Side-chain requirements of a minibinder against a Sphingobacterium protein-disulfide isomerase

The surface that the binder covers on this protein-disulfide isomerase, from an unclassified Sphingobacterium, consists largely of loops. A tyrosine and a tryptophan flank a cysteine at the start of a helix, and near them lie a histidine-bearing loop and another loop carrying asparagine, lysine and aspartate. The binder, 78 residues long, meets this surface mainly with its third helix. All structures and binding effects described here are computed rather than measured.

Target sequence: MKLCYNPSIFNSLLQNINPVTIDSDDLGILIGDEHASIEIIKVCNPYCWPCAKAHPDLEEIVKKNKDVSVRIIFTSTGDEHDAKTAPVQHLLAIQEKYGRSKVNEALDAWYMSPNKDYITFASKYPMNGELKLQRDKIVAMRKWCDDMKIRANPTVFINGKELPDHYSIKDLINFF

Starting binder sequence: EDDAEAARFVAEMSAVAAVPDLDEAQFRAAIAEIEEFLRTHDFPEDSPDEYRLNQLKFQLEFRLDKYIYEQRERRRRR

Modelled complex:
Amino acid sequence: MKLCYNPSIFNSLLQNINPVTIDSDDLGILIGDEHASIEIIKVCNPYCWPCAKAHPDLEEIVKKNKDVSVRIIFTSTGDEHDAKTAPVQHLLAIQEKYGRSKVNEALDAWYMSPNKDYITFASKYPMNGELKLQRDKIVAMRKWCDDMKIRANPTVFINGKELPDHYSIKDLINFF
Amino acid sequence: EDDAEAARFVAEMSAVAAVPDLDEAQFRAAIAEIEEFLRTHDFPEDSPDEYRLNQLKFQLEFRLDKYIYEQRERRRRR
């Protein structure tokens, strides 16, 4: 067993990282208890295979430990000409229209879908104008990502501290 | 006429993307065809065909990345 999987080594490495103080409380999609003392932020691209691969591991952590929540923040330009915007827009619209439980089901459906076909996804969650109302939320996420200097997907923070490069999201199951 | 050409290309690429067992070369060829069409075709502003082609490209890129990962995992598990 590598020494980096020792919980006291993991915690020591995190202690040496300066947390980011940029407020993320209203951004993206929250899985788990909003009062959890540990918040994992995963910055995602909706068409990213590593992001989709990691999603079940994060759900397992939240299911196992009620003191952990996960916030999914999406990279997107917010431009209506950017085809990556569409699934983000739609997920946020589901959250607004139907609430957190429904959007968490929809997020699962999106990341588990084999083809990432937005048209098929959208037909399951019909909208009547709600998509256009999500621009400000997407712009806020983009600004947060820019301020945080996000350069890769996925990027992971634990209570504002970026996960060291030698850990994966799957490794976090061992620590939470 | 240009609209009809783009609509036919979208239909062609949609059919390719619907094939469930593409290999790496087929993924890369389909992505390259879409990229070339996007580069060379004169789309109207807010073209639904241009938008759809970008969606198809992102789908194929996701599937390619997954394909490469799974092929490497199969070799490791032998």
């Amino acid at each position: 067993m590598k020494l980096c999987y020792n919980p006291s080594i993991f915690n020591s490495l995190l202690q040496n990282i300066n947390p980011v103080t940029i407020d993320s409380d209203d951004l993206g999609i929250l899985i788990g208890d909003e009062h959890a003392s540990i918040e994992i932020i995963k910055v995602c691209n909706p068409y990213c295979w590593p992001c989709a691969k990691a999603h079940p591991d994060l759900e397992e952590i939240v299911k196992k430990n009620k003191d952990v929540s996960v916030r999914i923040i999406f990279t997107s330009t917010g431009d209506e000409h950017d085809a990556k915007t569409a699934p983000v827009q739609h997920l946020l619209a589901i959250q607004e229209k139907y609430g957190r439980s429904k959007v968490n089901e929809a997020l699962d459906a999106w990341y588990m879908s084999p083809n990432k076909d937005y048209i098929t996804f959208a037909s399951k969650y019909p909208m009547n104008g709600e998509l256009k109302l999500q621009r400000d939320k997407i712009v806020a996420m983009r600004k947060w990502c820019d301020d945080m200097k996000i350069r890769a997907n996925p990027t992971v923070f634990i209570n504002g501290k970026e996960l060291p490069d030698h850990y994966s999201i799957k490794d976090l199951i061992n620590f939470f | 006429e240009d609209d009809a050409e783009a609509a036919r290309f979208v239909a062609e690429m949609s059919a390719v993307a619907a094939v469930p067992d593409l290999d790496e070369a087929q993924f890369r060829a389909a992505i390259a065809e879409i990229e070339e069409f996007l580069r060379t075709h004169d789309f109207p502003e807010d073209s639904p065909d241009e938008y759809r082609l970008n969606q198809l490209k992102f789908q194929l890129e996701f599937r390619l990345d997954k394909y490469i990962y799974e092929q490497r995992e199969r070799r490791r598990r032998r």

Each step makes one or more substitutions in the parent, the best binder so far, and is judged against it.

(1) F62→Y leaves predicted binding essentially unchanged. In helix 3, the binder's F62 rests against target Y47, C48, W49, A52 and K116. Tyrosine keeps these neighbours and adds a hydrogen bond to K116, whose benefit may be offset by the cost of removing water from the hydroxyl. The parent retains phenylalanine.

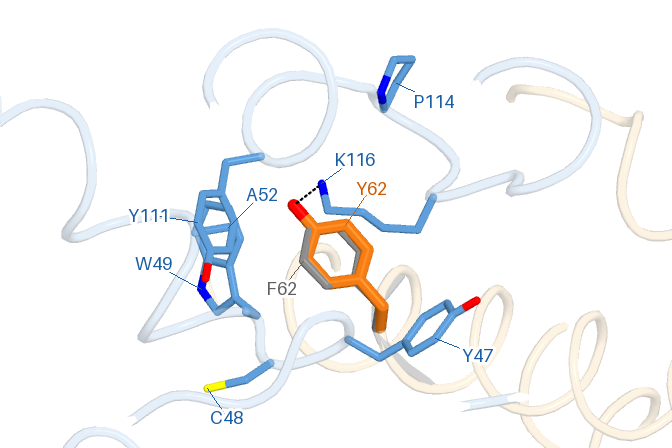
F62→Y, with the old side chain in gray, the new one in orange and target residues, including Y47, W49 and K116, in blue. In every panel, a dashed line is a polar contact in that particular model; the text follows the consensus of the predictions, so the two can differ.

(2) D46→N/F62→Y brings neither a predicted gain nor a loss. Asparagine at binder loop position 46 preserves the hydrogen bond to target H81 and also packs against it, while Y62 behaves as before. The negative charge at 46 thus appears dispensable. Neither substitution is kept.

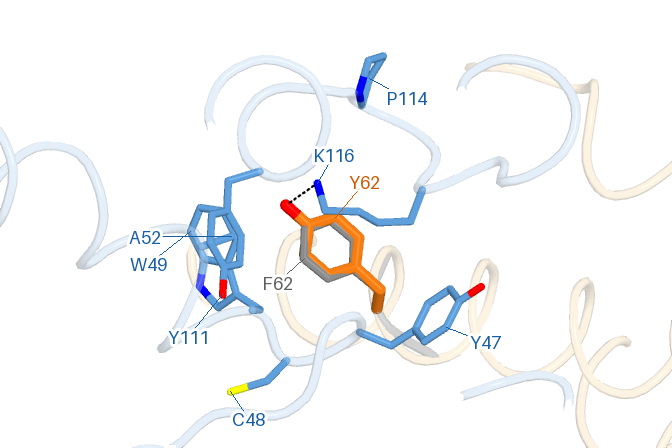
F62→Y among target Y47, C48, W49, A52 and K116.

(3) R52→I/F62→I/Y69→E, all in helix 3, gives a predicted loss. The binder shifts its pose, and position 52 loses its salt bridge to target D117. I62 reaches only target Y47, and E69 lies against P50 instead of W49 and K53. A branched aliphatic side chain probably cannot replace the broad ring at 62, although any of the substitutions could contribute. The parent stands.

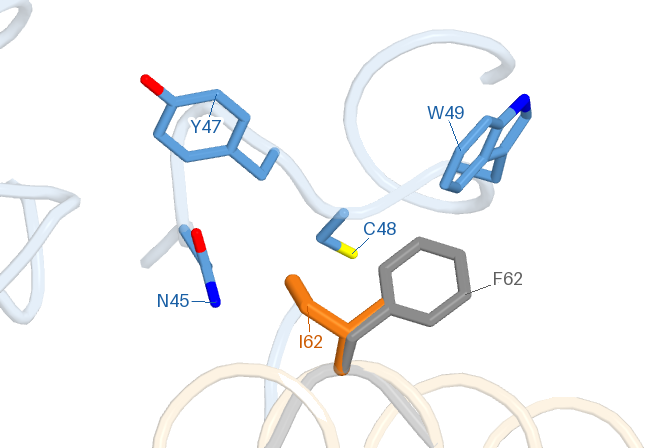
F62→I near target Y47, C48 and W49, with the old binder superposed on the new pose.

(4) With Y51→N/D65→F, the predicted loss is large. In the parent's helix 3, Y51 lies against target H81 and A83, and D65 against W49. The variant cannot be placed reliably on the target, so the effect of removing one ring cannot be separated from that of adding another. It is discarded.

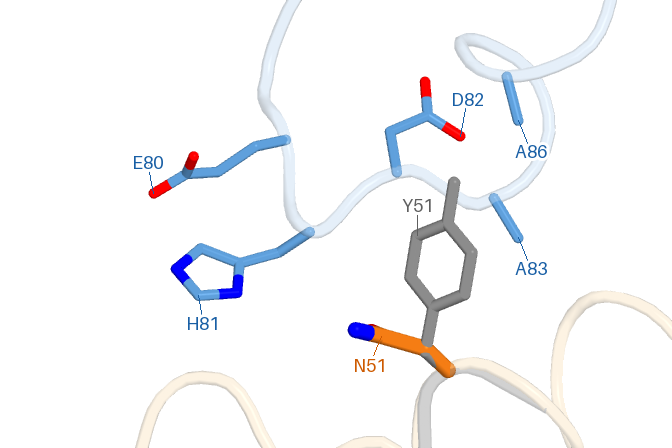
Y51→N near target H81 and A83, with the variant superposed on the parent's pose.

(5) Q55→V yields a predicted gain. Glutamine at this helix 3 position only grazes target A83, Y118 and I119, and valine is similarly marginal against Y47 and A83. One turn along, however, binder Q59 gives up its contact with target D117 and forms hydrogen bonds to the backbone of N115 and K116. The smaller, nonpolar side chain may let the helix settle more favorably. V55 is carried forward.

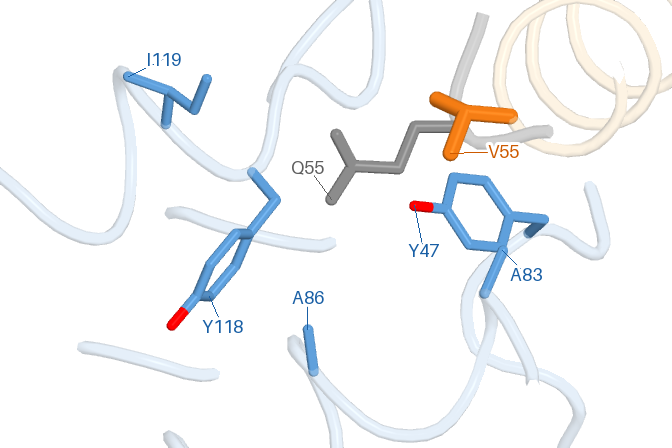
Q55→V beside target Y47, A83, Y118 and I119.

(6) Y69→D produces a large predicted loss. The binder's tyrosine leans on target W49 and K53, offering a flat surface to the indole ring and the lysine's hydrocarbon stem. A short carboxylate presumably cannot supply that packing, though the variant has no dependable pose to confirm this. The parent is unchanged.

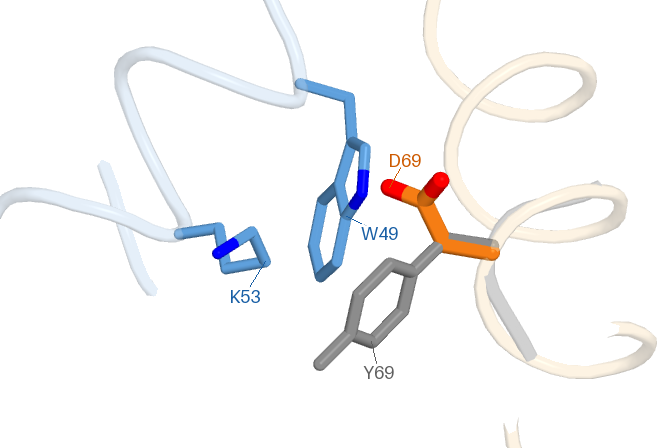
Y69→D beside target W49 and K53, with the variant overlaid on the parent's pose.

(7) A large predicted loss follows F58→A. In the parent, F58 extends from helix 3 to target Y47, A83 and K84. Trimming it to a methyl group likely removes packing on which this parent depends, and the binder's placement becomes uncertain. The substitution is not adopted.

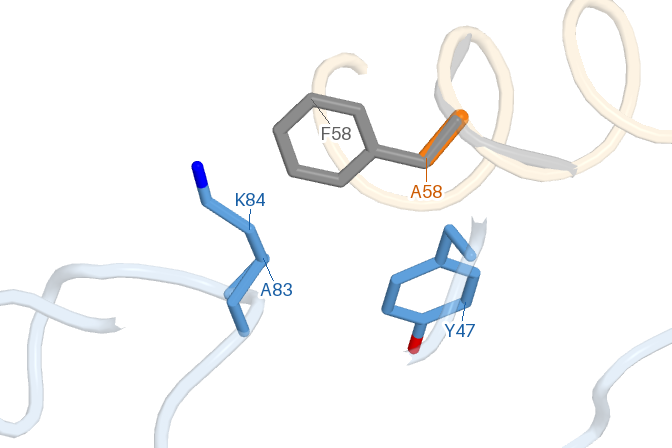
F58→A with target Y47, A83 and K84, the variant overlaid on the parent's pose.

(8) D46→H/F58→A/Y69→D gives a predicted gain, although two of its substitutions are each very costly alone. Binder H46 hydrogen-bonds to and packs against target E80, whereas D46 engages H81. Binder E50 and N54 now hydrogen-bond to H81, the latter through the histidine's backbone, and Y51 leaves target A83. A58 retains contact only with Y47. D69 still touches W49, adding a hydrogen bond to it and a salt bridge to K53. Rearrangement at the histidine loop may seat the helix so that the shorter side chains fit, but H46 is never tested alone, and the gain belongs to the combination. All three enter the parent.

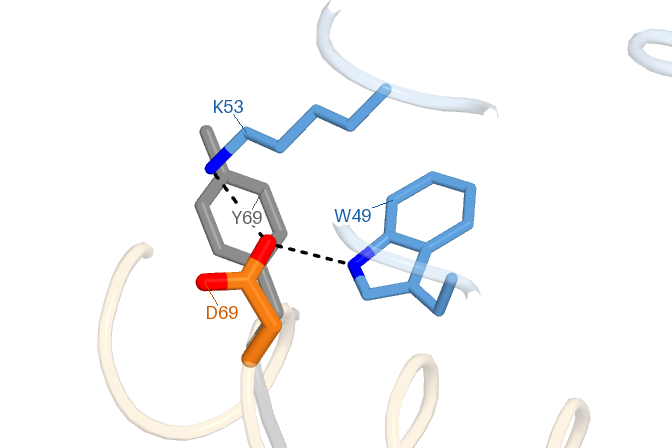
Y69→D with target W49 and K53.

(9) D65→G makes little difference to predicted binding. The binder's aspartate contacts target W49, which glycine scarcely reaches, so this side chain seems to contribute little. The parent keeps D65.

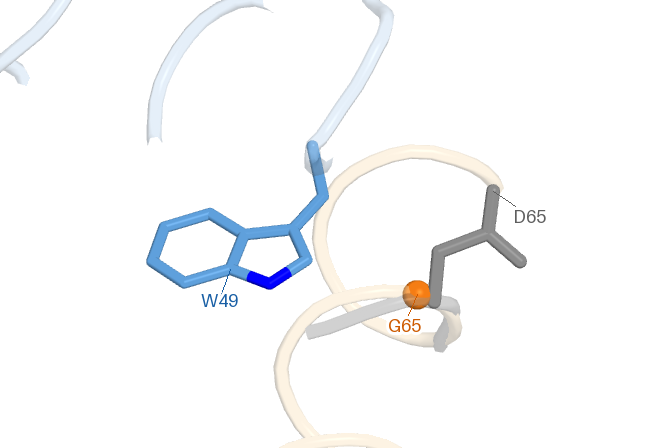
D65→G next to target W49.

(10) V19→R/E50→Q results in a predicted gain. Binder loop position 19 makes no lasting target contact with either side chain, and Q50 in helix 3 packs against and hydrogen-bonds to target H81 just as glutamate does. The contacts do not explain the gain. Both substitutions make the binder less negative, which might help near target E80 and D82, and both are carried forward.

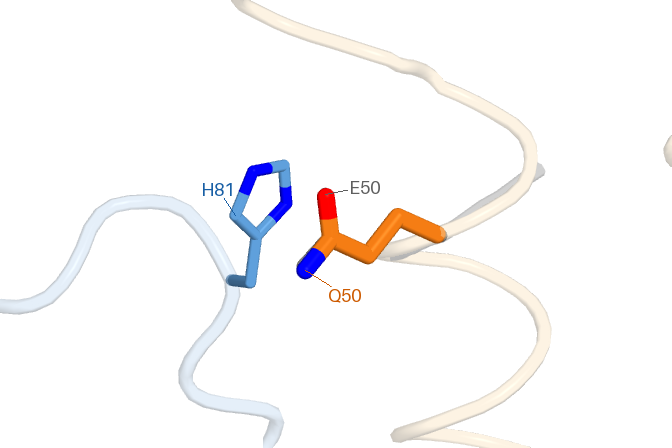
E50→Q next to target H81.

(11) V55→A/F62→G incurs a large predicted loss. The parent's V55 now rests on target A83, while F62 spans the patch around Y47, W49 and K116. Neither replacement holds a steady contact, and the pose changes. Lost nonpolar packing is the likely cause, perhaps compounded by glycine's tendency to destabilize helices. The variant is set aside.

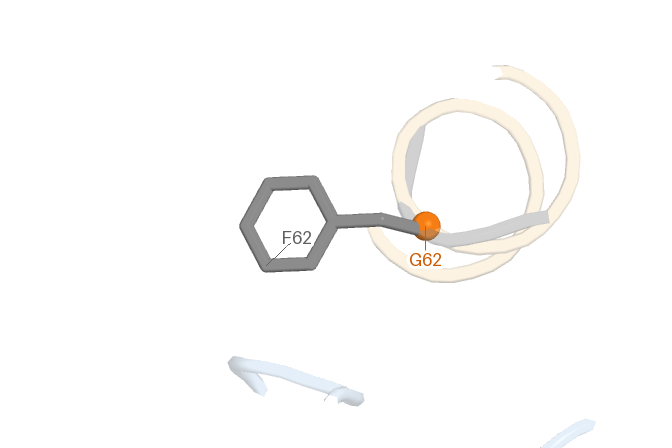
F62→G, with the old binder superposed on the new pose and no target residue near enough to draw.

(12) Y51→R/F62→Y is predicted to bind about as well as the parent. Binder R51 maintains the contact with target H81 and adds packing and a salt bridge with E80. Y62 again hydrogen-bonds to K116, here losing contact with A52. The new polar interactions may do little more than replace those with water, and neither substitution is retained.

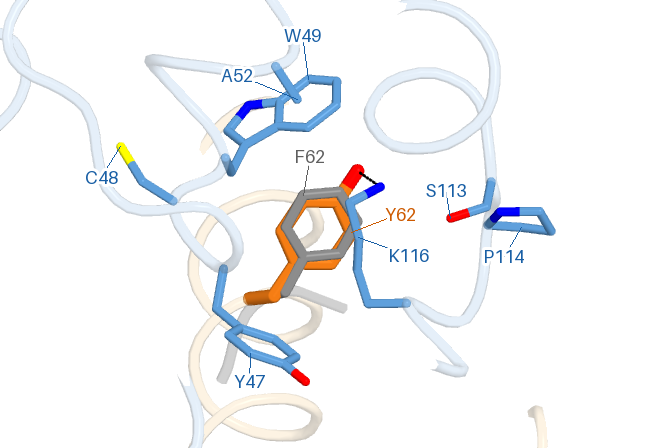
F62→Y surrounded by target Y47, C48, W49, A52 and K116.

(13) For A58→V/F62→L/K66→G, the outcome is a large predicted loss. In an altered pose, binder position 58 leaves target Y47 and merely brushes D82 and A83. L62 keeps only Y47 and C48, and G66 lacks the lysine's contact with W49. This again suggests a need for a ring at 62, without isolating it. The parent stays.

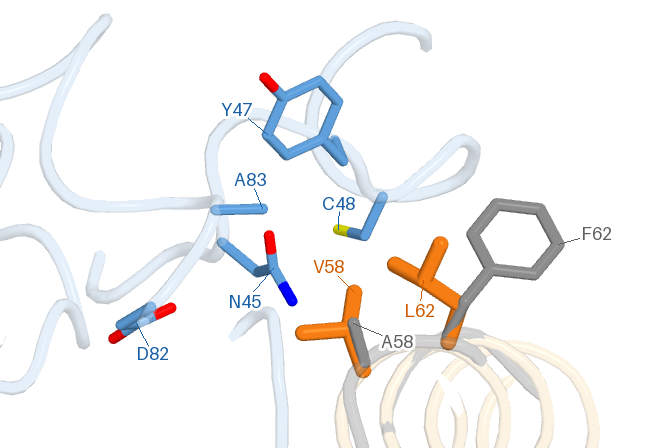
F62→L and A58→V near target Y47, C48, D82 and A83, with the old binder superposed on the new pose.

(14) D65→R/D69→T/E73→R leads to a large predicted loss. In the parent, D65 and D69 contact target W49, D69 pairs with K53, and E73 lies at the edge of that lysine's reach. No trustworthy pose emerges for the variant, which is dropped. Removing the salt bridge and placing arginines near K53 plausibly turns attraction into repulsion.

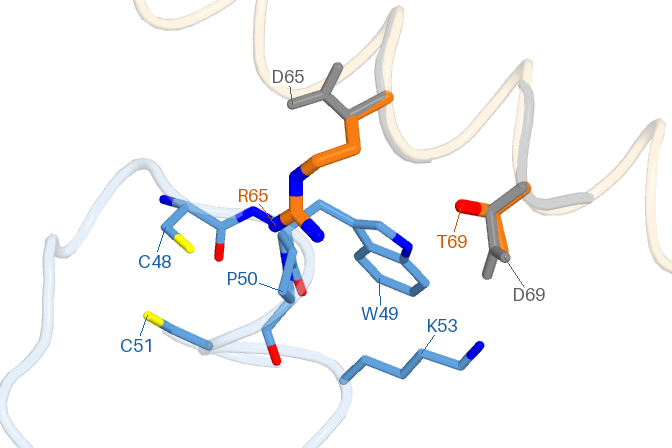
D69→T and D65→R near target W49 and K53, with the variant overlaid on the parent's pose.

(15) S47→D/R63→M/K66→R is neutral in the predictions. Binder loop position 47 remains peripheral to target H81, as does helix position 63 to P114 and N115. R66 keeps the W49 contact and reaches P114, hydrogen-bonding to its backbone, while the backbone of binder H46 gains a hydrogen bond to E80. These additions bring no evident net benefit, and the parent is retained.

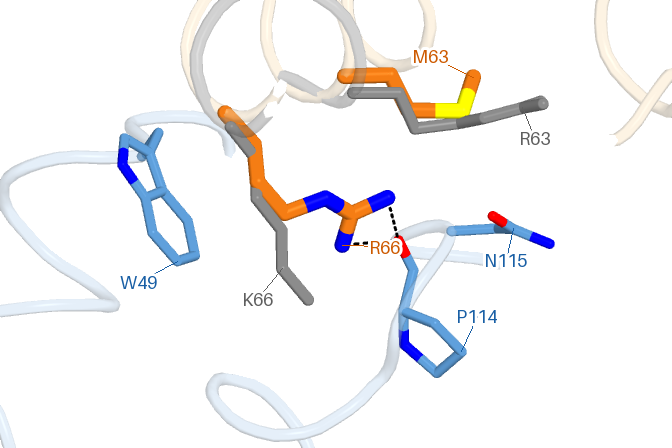
K66→R and R63→M with target W49, P114 and N115.

The best design is that of step 10, which carries V19→R/D46→H/E50→Q/Q55→V/F58→A/Y69→D. It shows a large predicted gain over the start, and its interface is modelled with confidence.

Final binder sequence: EDDAEAARFVAEMSAVAARPDLDEAQFRAAIAEIEEFLRTHDFPEHSPDQYRLNVLKAQLEFRLDKYIDEQRERRRRR

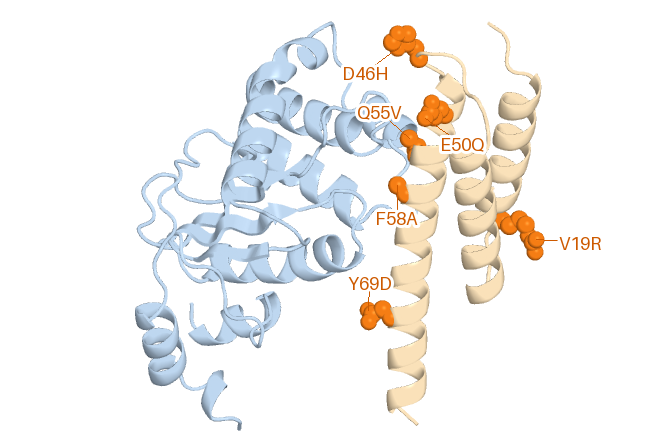
The final complex, with the target in pale blue, the binder in pale orange and side chains that differ from the start as orange spheres.

Against this target, the predictions favor an aromatic ring at binder position 62, either phenylalanine or tyrosine, set against target Y47, C48, W49 and K116. Nearby, they favor a compact valine at 55 against A83, with binder Q59 bonding to the K116 backbone. Polar groups hold the ends of the interface: binder H46 and Q50 engage target E80 and H81, and D69 engages W49 and K53. Alanine at 58 and aspartate at 69 are favored when introduced together with H46, whereas either alone is far poorer than the original aromatic residue. Position 51 accepts tyrosine or arginine, 66 accepts lysine or arginine, and 65 tolerates glycine. The predictions argue against small or aliphatic residues at 62 and against replacing the acidic stretch near target K53 with a basic one, although both lessons rest on combined substitutions.